# Side-chain swaps in a minibinder for histidyl-tRNA synthetase

The target is histidyl-tRNA synthetase from Bacteroidota, possibly a single domain of it: MSEYRLLSLEELQEMEKEFVNYLVVNGIAAEDWERMKNEEPTKAERLIELFSDMVFETIMRNVQYLEYREKKEIITFQCLEDKLVLVGMKADGDSDADFTSQEYIKKAMVSPPDGLKVYTSEKKYQKKREIEIFEMTQRGCIISEGNMFKTLCLALE

The starting binder has 66 residues: EKSGLEKLFIRRSLRREMTEEDRKALREKVINKAKHKEKSLKGPNGWALVAEALEEEDKYQERLLQ

The binder's first helix lies against the target's Met15, Phe56, Ile59 and Ile143, and its second against Tyr68, Met136 and Arg139. A long loop follows the target strand from Lys117 to Ser121, and the third helix meets the target's Ile105, Pro112 and Met148.

All structures and binding outcomes here are predictions from a modeled interface, not measurements. Every swap is made in the binder, on the best version so far, called the working design.

## Phe9 to Tyr

Tyrosine in place of Phe9 is predicted to be harmless, but no better. The ring keeps its contacts with the target's Phe56, Ile59, Met60, Thr137 and Ile143, and adds hydrogen bonds to Thr137 and Gln138. Contacts lost from the binder's third helix may offset them. Phe9 stays.

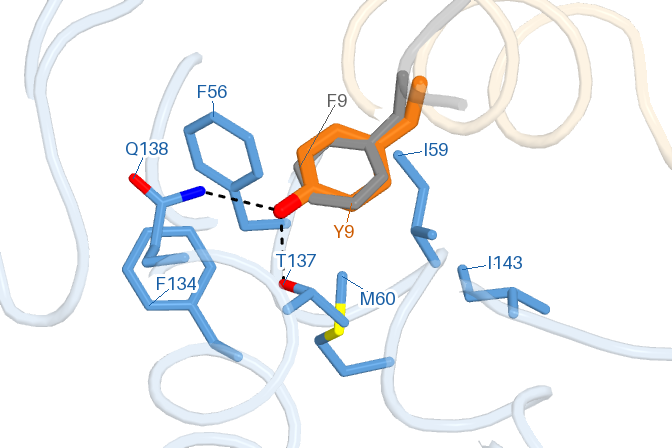
Tyrosine in place of Phe9 near the target's Phe56, Thr137 and Gln138, with the old side chain gray, the new one orange and target residues blue. Here and below, any dashes link polar atoms that lie close in one sampled model; only those that persist from model to model count as bonds in the text.

## Met18 to Val, Val30 to Ile, Glu56 to Arg

Valine in place of Met18, isoleucine in place of Val30 and arginine in place of Glu56 bring a large predicted loss. Met18 rests on the target's Tyr68, Arg139 and Gly140, and Val30 on Lys123 and Met136, while Glu56 only grazes Asn147. The variant has no reliable placement, so shortening one packed side chain and enlarging another are only suspects.

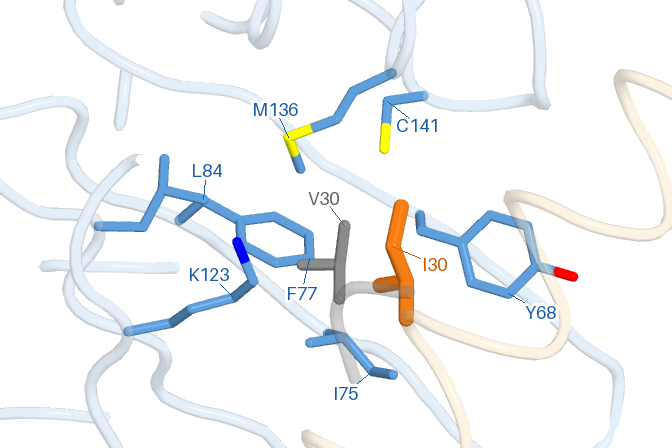
Isoleucine in place of Val30, overlaid on the earlier pose near the target's Lys123 and Met136.

## Glu38 to Ile

With isoleucine in place of Glu38, the binder is far less likely to bind, by the model. Glutamate lies across the target's Lys117 and Tyr119, and the variant cannot be positioned with confidence. A purely nonpolar side chain that branches close to the backbone may suit this surface poorly.

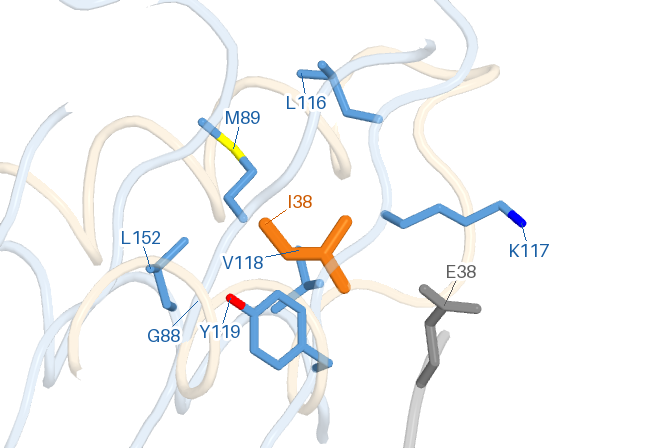
Isoleucine in place of Glu38, overlaid on the earlier pose beside the target's Lys117 and Tyr119.

## Phe9 to Leu, Ile31 to Arg, Lys39 to Glu

A design with leucine in place of Phe9, arginine in place of Ile31 and glutamate in place of Lys39 comes out far behind in the prediction. It removes a packed ring, puts charge where Ile31 meets the target's Ile75, and reverses a charge near the target's Leu156 and Glu157. No dependable pose emerges, and any of the three could be responsible.

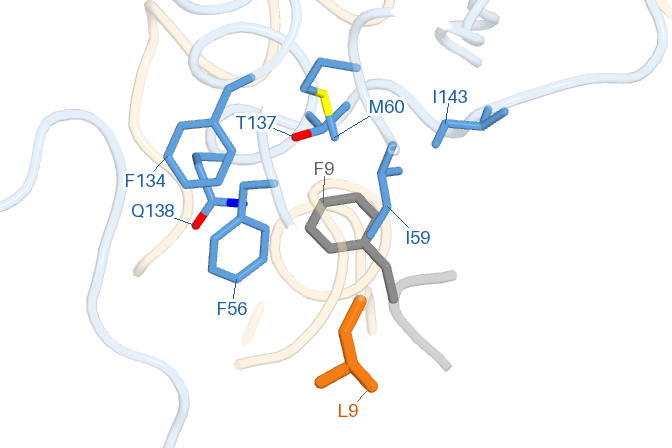
Leucine in place of Phe9, overlaid on the earlier pose among the target's Phe56, Ile59 and Ile143.

## Ser40 to Trp

Tryptophan in place of Ser40 is predicted to be very harmful. Serine only brushes the target's Leu116 and Lys117, but its neighbors, Lys39 and Leu41, form backbone hydrogen bonds with the target. The bulky ring may disturb that pairing, though the new pose is too uncertain to tell.

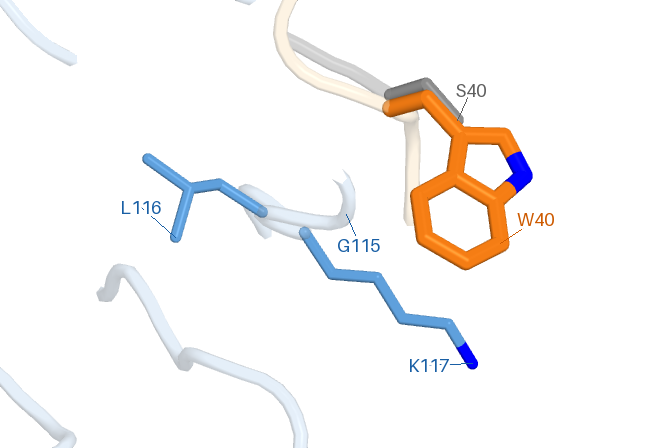
Tryptophan in place of Ser40 beside the target's Leu116 and Lys117.

## Arg12 to Tyr

Tyrosine in place of Arg12 gives a large predicted gain and enters the working design. Arginine's salt bridges to the target's Glu10 and Glu14 disappear, and tyrosine makes no consistent contact in this model. The binder's Arg16 gains a hydrogen bond to the target's Thr137 backbone, while some packing is lost elsewhere. These contacts do not explain so large a gain.

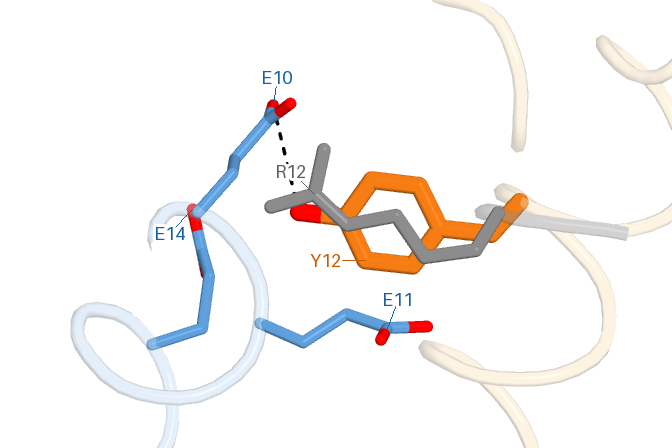
Tyrosine in place of Arg12, with the target's Glu10, Glu11 and Glu14.

## Trp47 to Val

Valine in place of Trp47 comes out level in the prediction. It keeps contact with the target's Pro112, Pro113 and Leu116, but gives up Phe99 and Ala108. The binder's Ala51 now reaches Ala108, and Val50 reaches the target's Leu152, which may compensate. The working design keeps tryptophan.

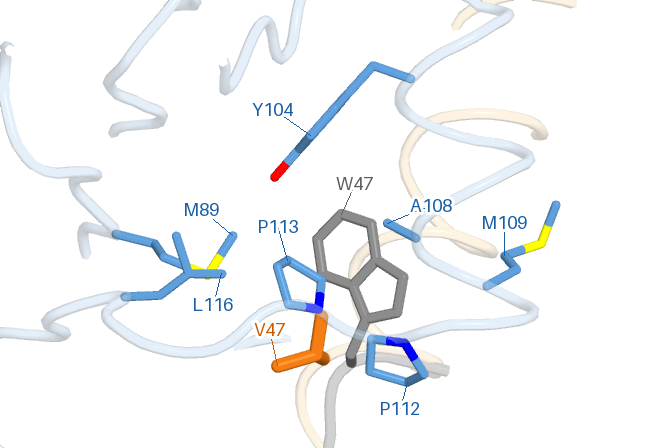
Valine in place of Trp47 near the target's Pro112, Pro113 and Leu116.

## Ala34 to Leu, Trp47 to Val, Glu62 to Tyr

Combining leucine in place of Ala34, valine in place of Trp47 and tyrosine in place of Glu62 is far inferior by the score, with no trustworthy pose. Since Val47 alone is tolerated, suspicion falls on the other swaps or the combination. Ala34 sits against the target's Leu86 and bonds through its backbone to Ser121, so leucine may crowd it. Glu62 scarcely reaches the target's Gln102.

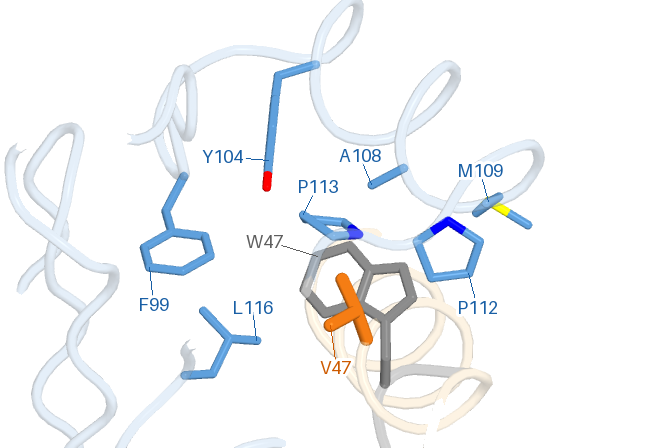
Valine in place of Trp47, with the target's Phe99, Ala108 and Pro112.

## His36 to Phe

Phenylalanine in place of His36 is predicted to be helpful and joins the working design. Histidine touches only the target's Ser121. Phenylalanine covers Thr120, Ser121 and Glu122, and its backbone forms a hydrogen bond with that of Thr120. The larger, less polar ring probably seats the loop better along the strand.

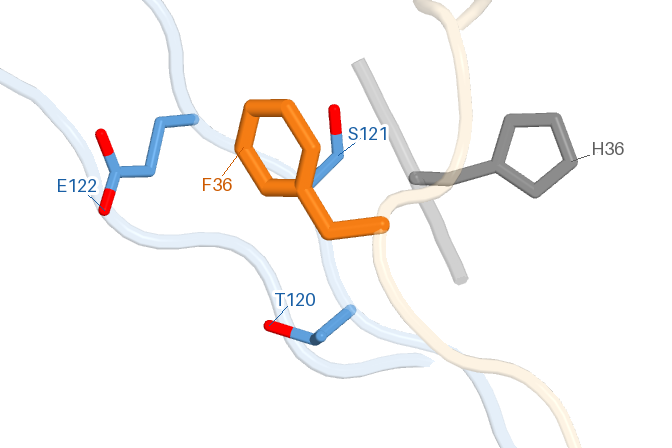
Phenylalanine in place of His36 along the target's Thr120, Ser121 and Glu122.

## Leu5 to Trp

The score is essentially unchanged with tryptophan in place of Leu5. To leucine's contacts with the target's Met15 and Ile59, the ring adds Glu18, Met54, Val55 and Thr58, although the binder's Leu8 loses Met15. There is room for bulk here but no predicted reward, so Leu5 remains.

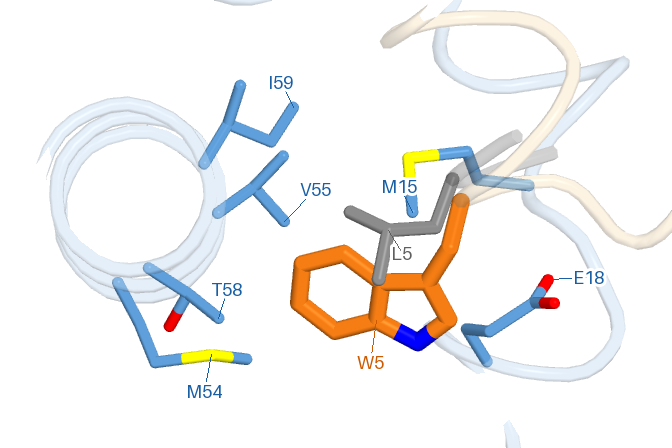
Tryptophan in place of Leu5 among the target's Met15, Val55 and Ile59.

## Leu26 to Phe, Lys29 to Glu, Glu38 to Tyr

Phenylalanine in place of Leu26, glutamate in place of Lys29 and tyrosine in place of Glu38 together give a predicted loss. Phe26 trades the target's Met136 for Phe77. Glu29 turns a like-charge encounter with the target's Arg139 into a salt bridge, while Tyr38 keeps its packing but forfeits a salt bridge to the target's Lys90. The new charge pair is not enough to carry the set.

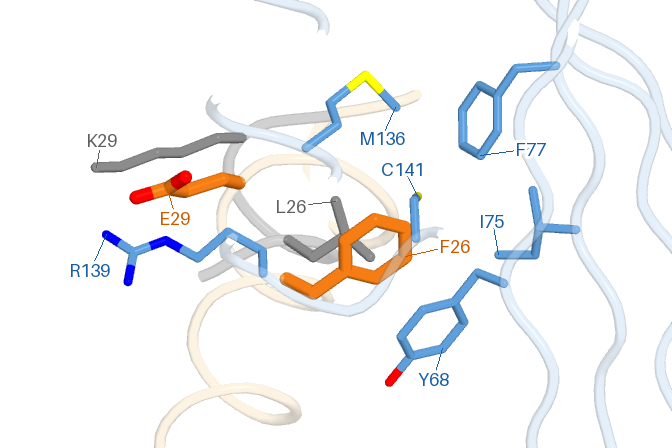
Phenylalanine in place of Leu26 and glutamate in place of Lys29 near the target's Tyr68, Phe77 and Arg139.

## Ser3 to Ile, Leu14 to Ile, Leu54 to Lys

Isoleucine in place of both Ser3 and Leu14, with lysine in place of Leu54, makes the design much less likely to bind, by the model. The first two positions hardly meet the target. Leu54, however, nestles among the target's Ile74, Ile105 and Met148. Lysine loses Ile74 and brings positive charge near the target's Arg69, making it the likeliest cause, though it is not tested alone.

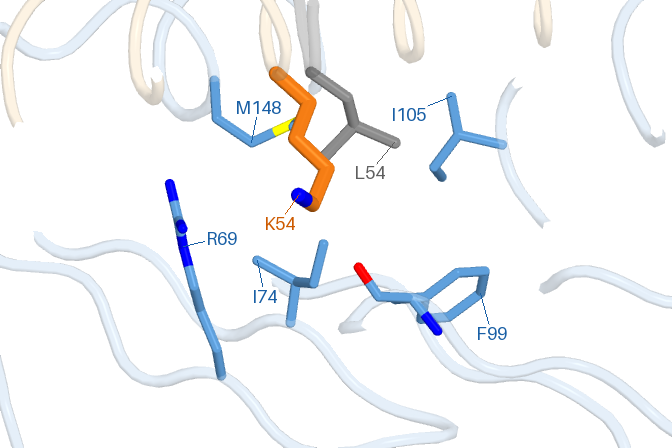
Lysine in place of Leu54 near the target's Arg69, Ile105 and Met148.

## Phe36 to Gln

Glutamine in place of Phe36 produces a large predicted loss. The ring that covers the target's Thr120 to Glu122 is gone, and the model finds no convincing placement. Taken with histidine, this suggests that the position favors a flat ring, preferably a nonpolar one.

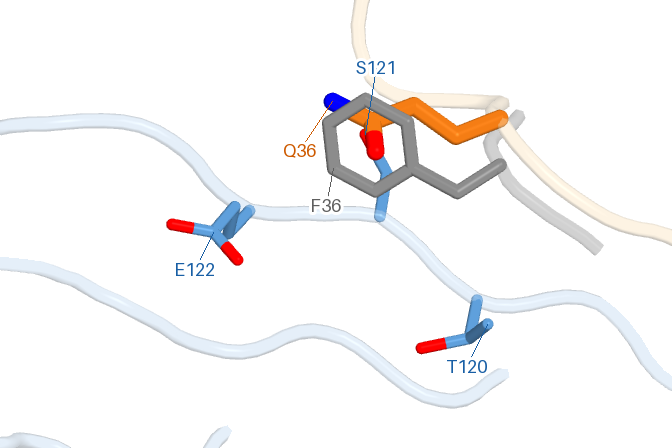
Glutamine in place of Phe36 beside the target's Thr120, Ser121 and Glu122.

## Ser13 to Arg, Arg16 to Leu, Lys35 to Tyr

Arginine in place of Ser13, leucine in place of Arg16 and tyrosine in place of Lys35 come out well behind in the prediction. Arg13 gains a hydrogen bond to the target's Ile143 backbone, and Tyr35 bonds to the target's Lys90, where lysine meets a like charge. Leu16, though, loses arginine's bonds to the target backbone at Thr137 and Cys141. That loss may outweigh both additions.

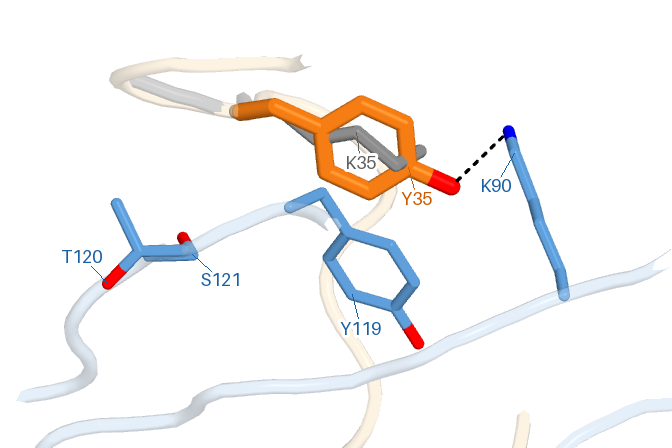
Tyrosine in place of Lys35 near the target's Lys90 and Tyr119.

## Leu26 to Phe

On its own, phenylalanine in place of Leu26 is inferior by the score. It again exchanges the target's Met136 for Phe77, and the binder's Asp22 and Ile31 again lose the target's Arg139 and Tyr68, respectively. The ring seems to displace its neighbors, which could also account for the earlier loss with Glu29 and Tyr38.

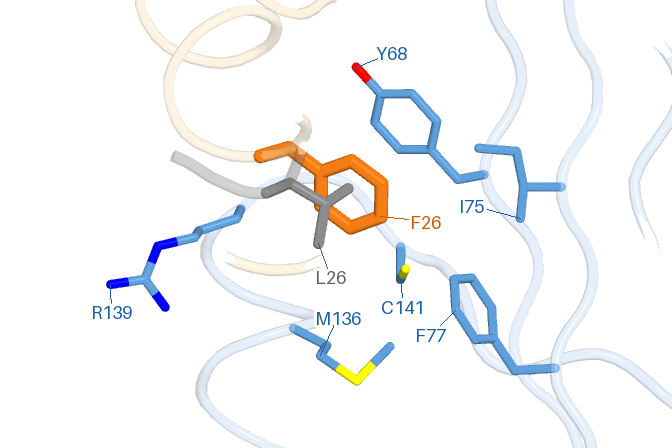
Phenylalanine in place of Leu26 among the target's Tyr68, Phe77 and Met136.

## Asp22 to Ile

Isoleucine in place of Asp22 is predicted to be harmful. Both residues lie against the target's Arg139, but only aspartate offers a complementary charge, which may be what matters. The binder's Tyr12 also loses a hydrogen bond that it makes to the target's Gln138 in the working design.

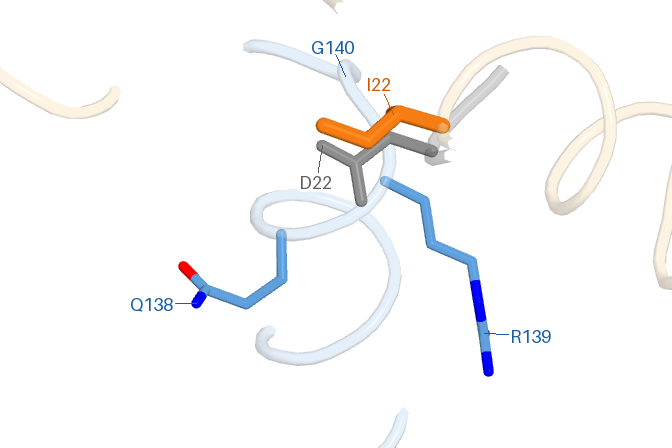
Isoleucine in place of Asp22 beside the target's Arg139.

## Phe9 to Tyr, with Tyr12 and Phe36 present

In this background, tyrosine in place of Phe9 brings neither a predicted gain nor a loss. Either ring now touches only the target's Ile143, and the hydroxyl finds no partner. Phe9 is retained.

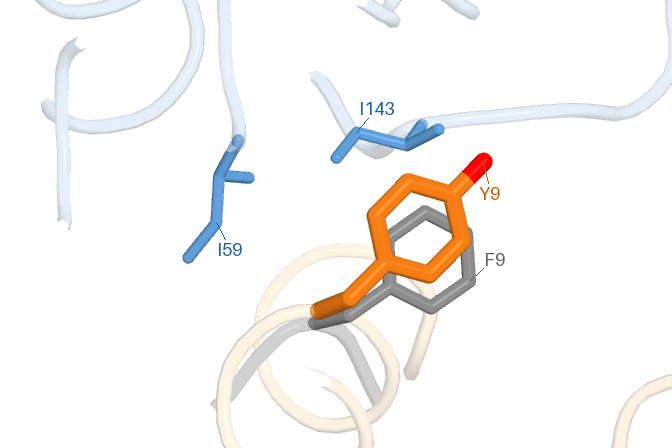
Tyrosine in place of Phe9, with the target's Ile59 and Ile143.

## Arg27 to Asp, Lys35 to Gly, Glu38 to Tyr

Aspartate in place of Arg27, glycine in place of Lys35 and tyrosine in place of Glu38 are together superior by the score, and all enter the working design. Asp27 abandons salt bridges to the target's Glu70 and Glu73, but the binder's Arg23 picks up Glu73. Gly35 removes a positive charge near the target's Lys90. Tyr38 gives up the Lys90 salt bridge yet still lies on the target's Lys117 and Tyr119. No single swap can be credited.

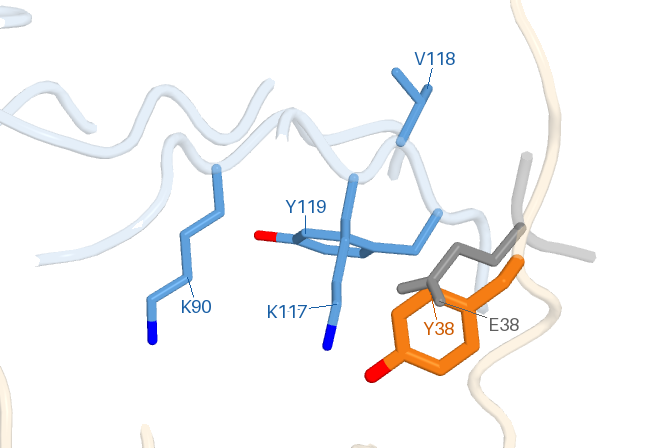
Tyrosine in place of Glu38 near the target's Lys90, Lys117 and Tyr119.

## Ala53 to Asn

With asparagine in place of Ala53, the design falls far behind in the prediction. Alanine's methyl group fits against the target's Met148 and Thr151. A larger, polar side chain probably cannot, though the variant yields no reliable pose to check.

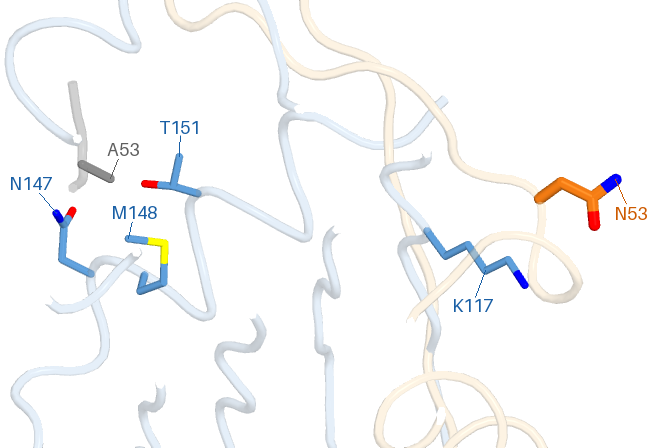
Asparagine in place of Ala53, overlaid on the earlier pose near the target's Met148 and Thr151.

## What the target wants from a binder

The best design carries Tyr12, Asp27, Gly35, Phe36 and Tyr38. It has a confidently modeled interface and is far more likely to bind than the starting design, by the model.

Its sequence is: EKSGLEKLFIRYSLRREMTEEDRKALDEKVINKAGFKYKSLKGPNGWALVAEALEEEDKYQERLLQ

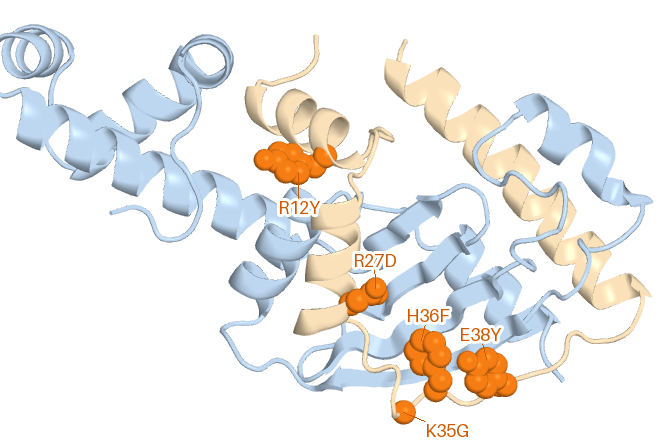
The final complex, with the target pale blue, the binder pale orange and side chains that differ from the start as orange spheres.

In the first helix, the predictions favor tyrosine over arginine at position 12. In the final model it lies on the target's Phe56, Thr137 and Ile143 and forms hydrogen bonds to Arg5 and Gln138. The binder's Leu5, Leu8 and Phe9 supply nonpolar packing, and Arg16 bonds to the target backbone. Around the target's Tyr68 and Arg139, the predictions favor aspartate at binder position 22 and leucine at 26.

The long loop pairs with the target strand through the backbones of Lys37 and Lys39. Here the predictions favor phenylalanine at 36, glutamate or tyrosine over isoleucine at 38, and a small residue at 40. In the third helix, they favor alanine at 53 and, less certainly, leucine at 54, both against the target's Met148. Position 47 accepts either tryptophan or valine.

The swaps to avoid, by these predictions, add bulk at 26 or 40, put a polar amide at 36 or 53, or place isoleucine at 22 or 38. Extra contacts alone, as at positions 5 and 9, do not ensure a predicted gain.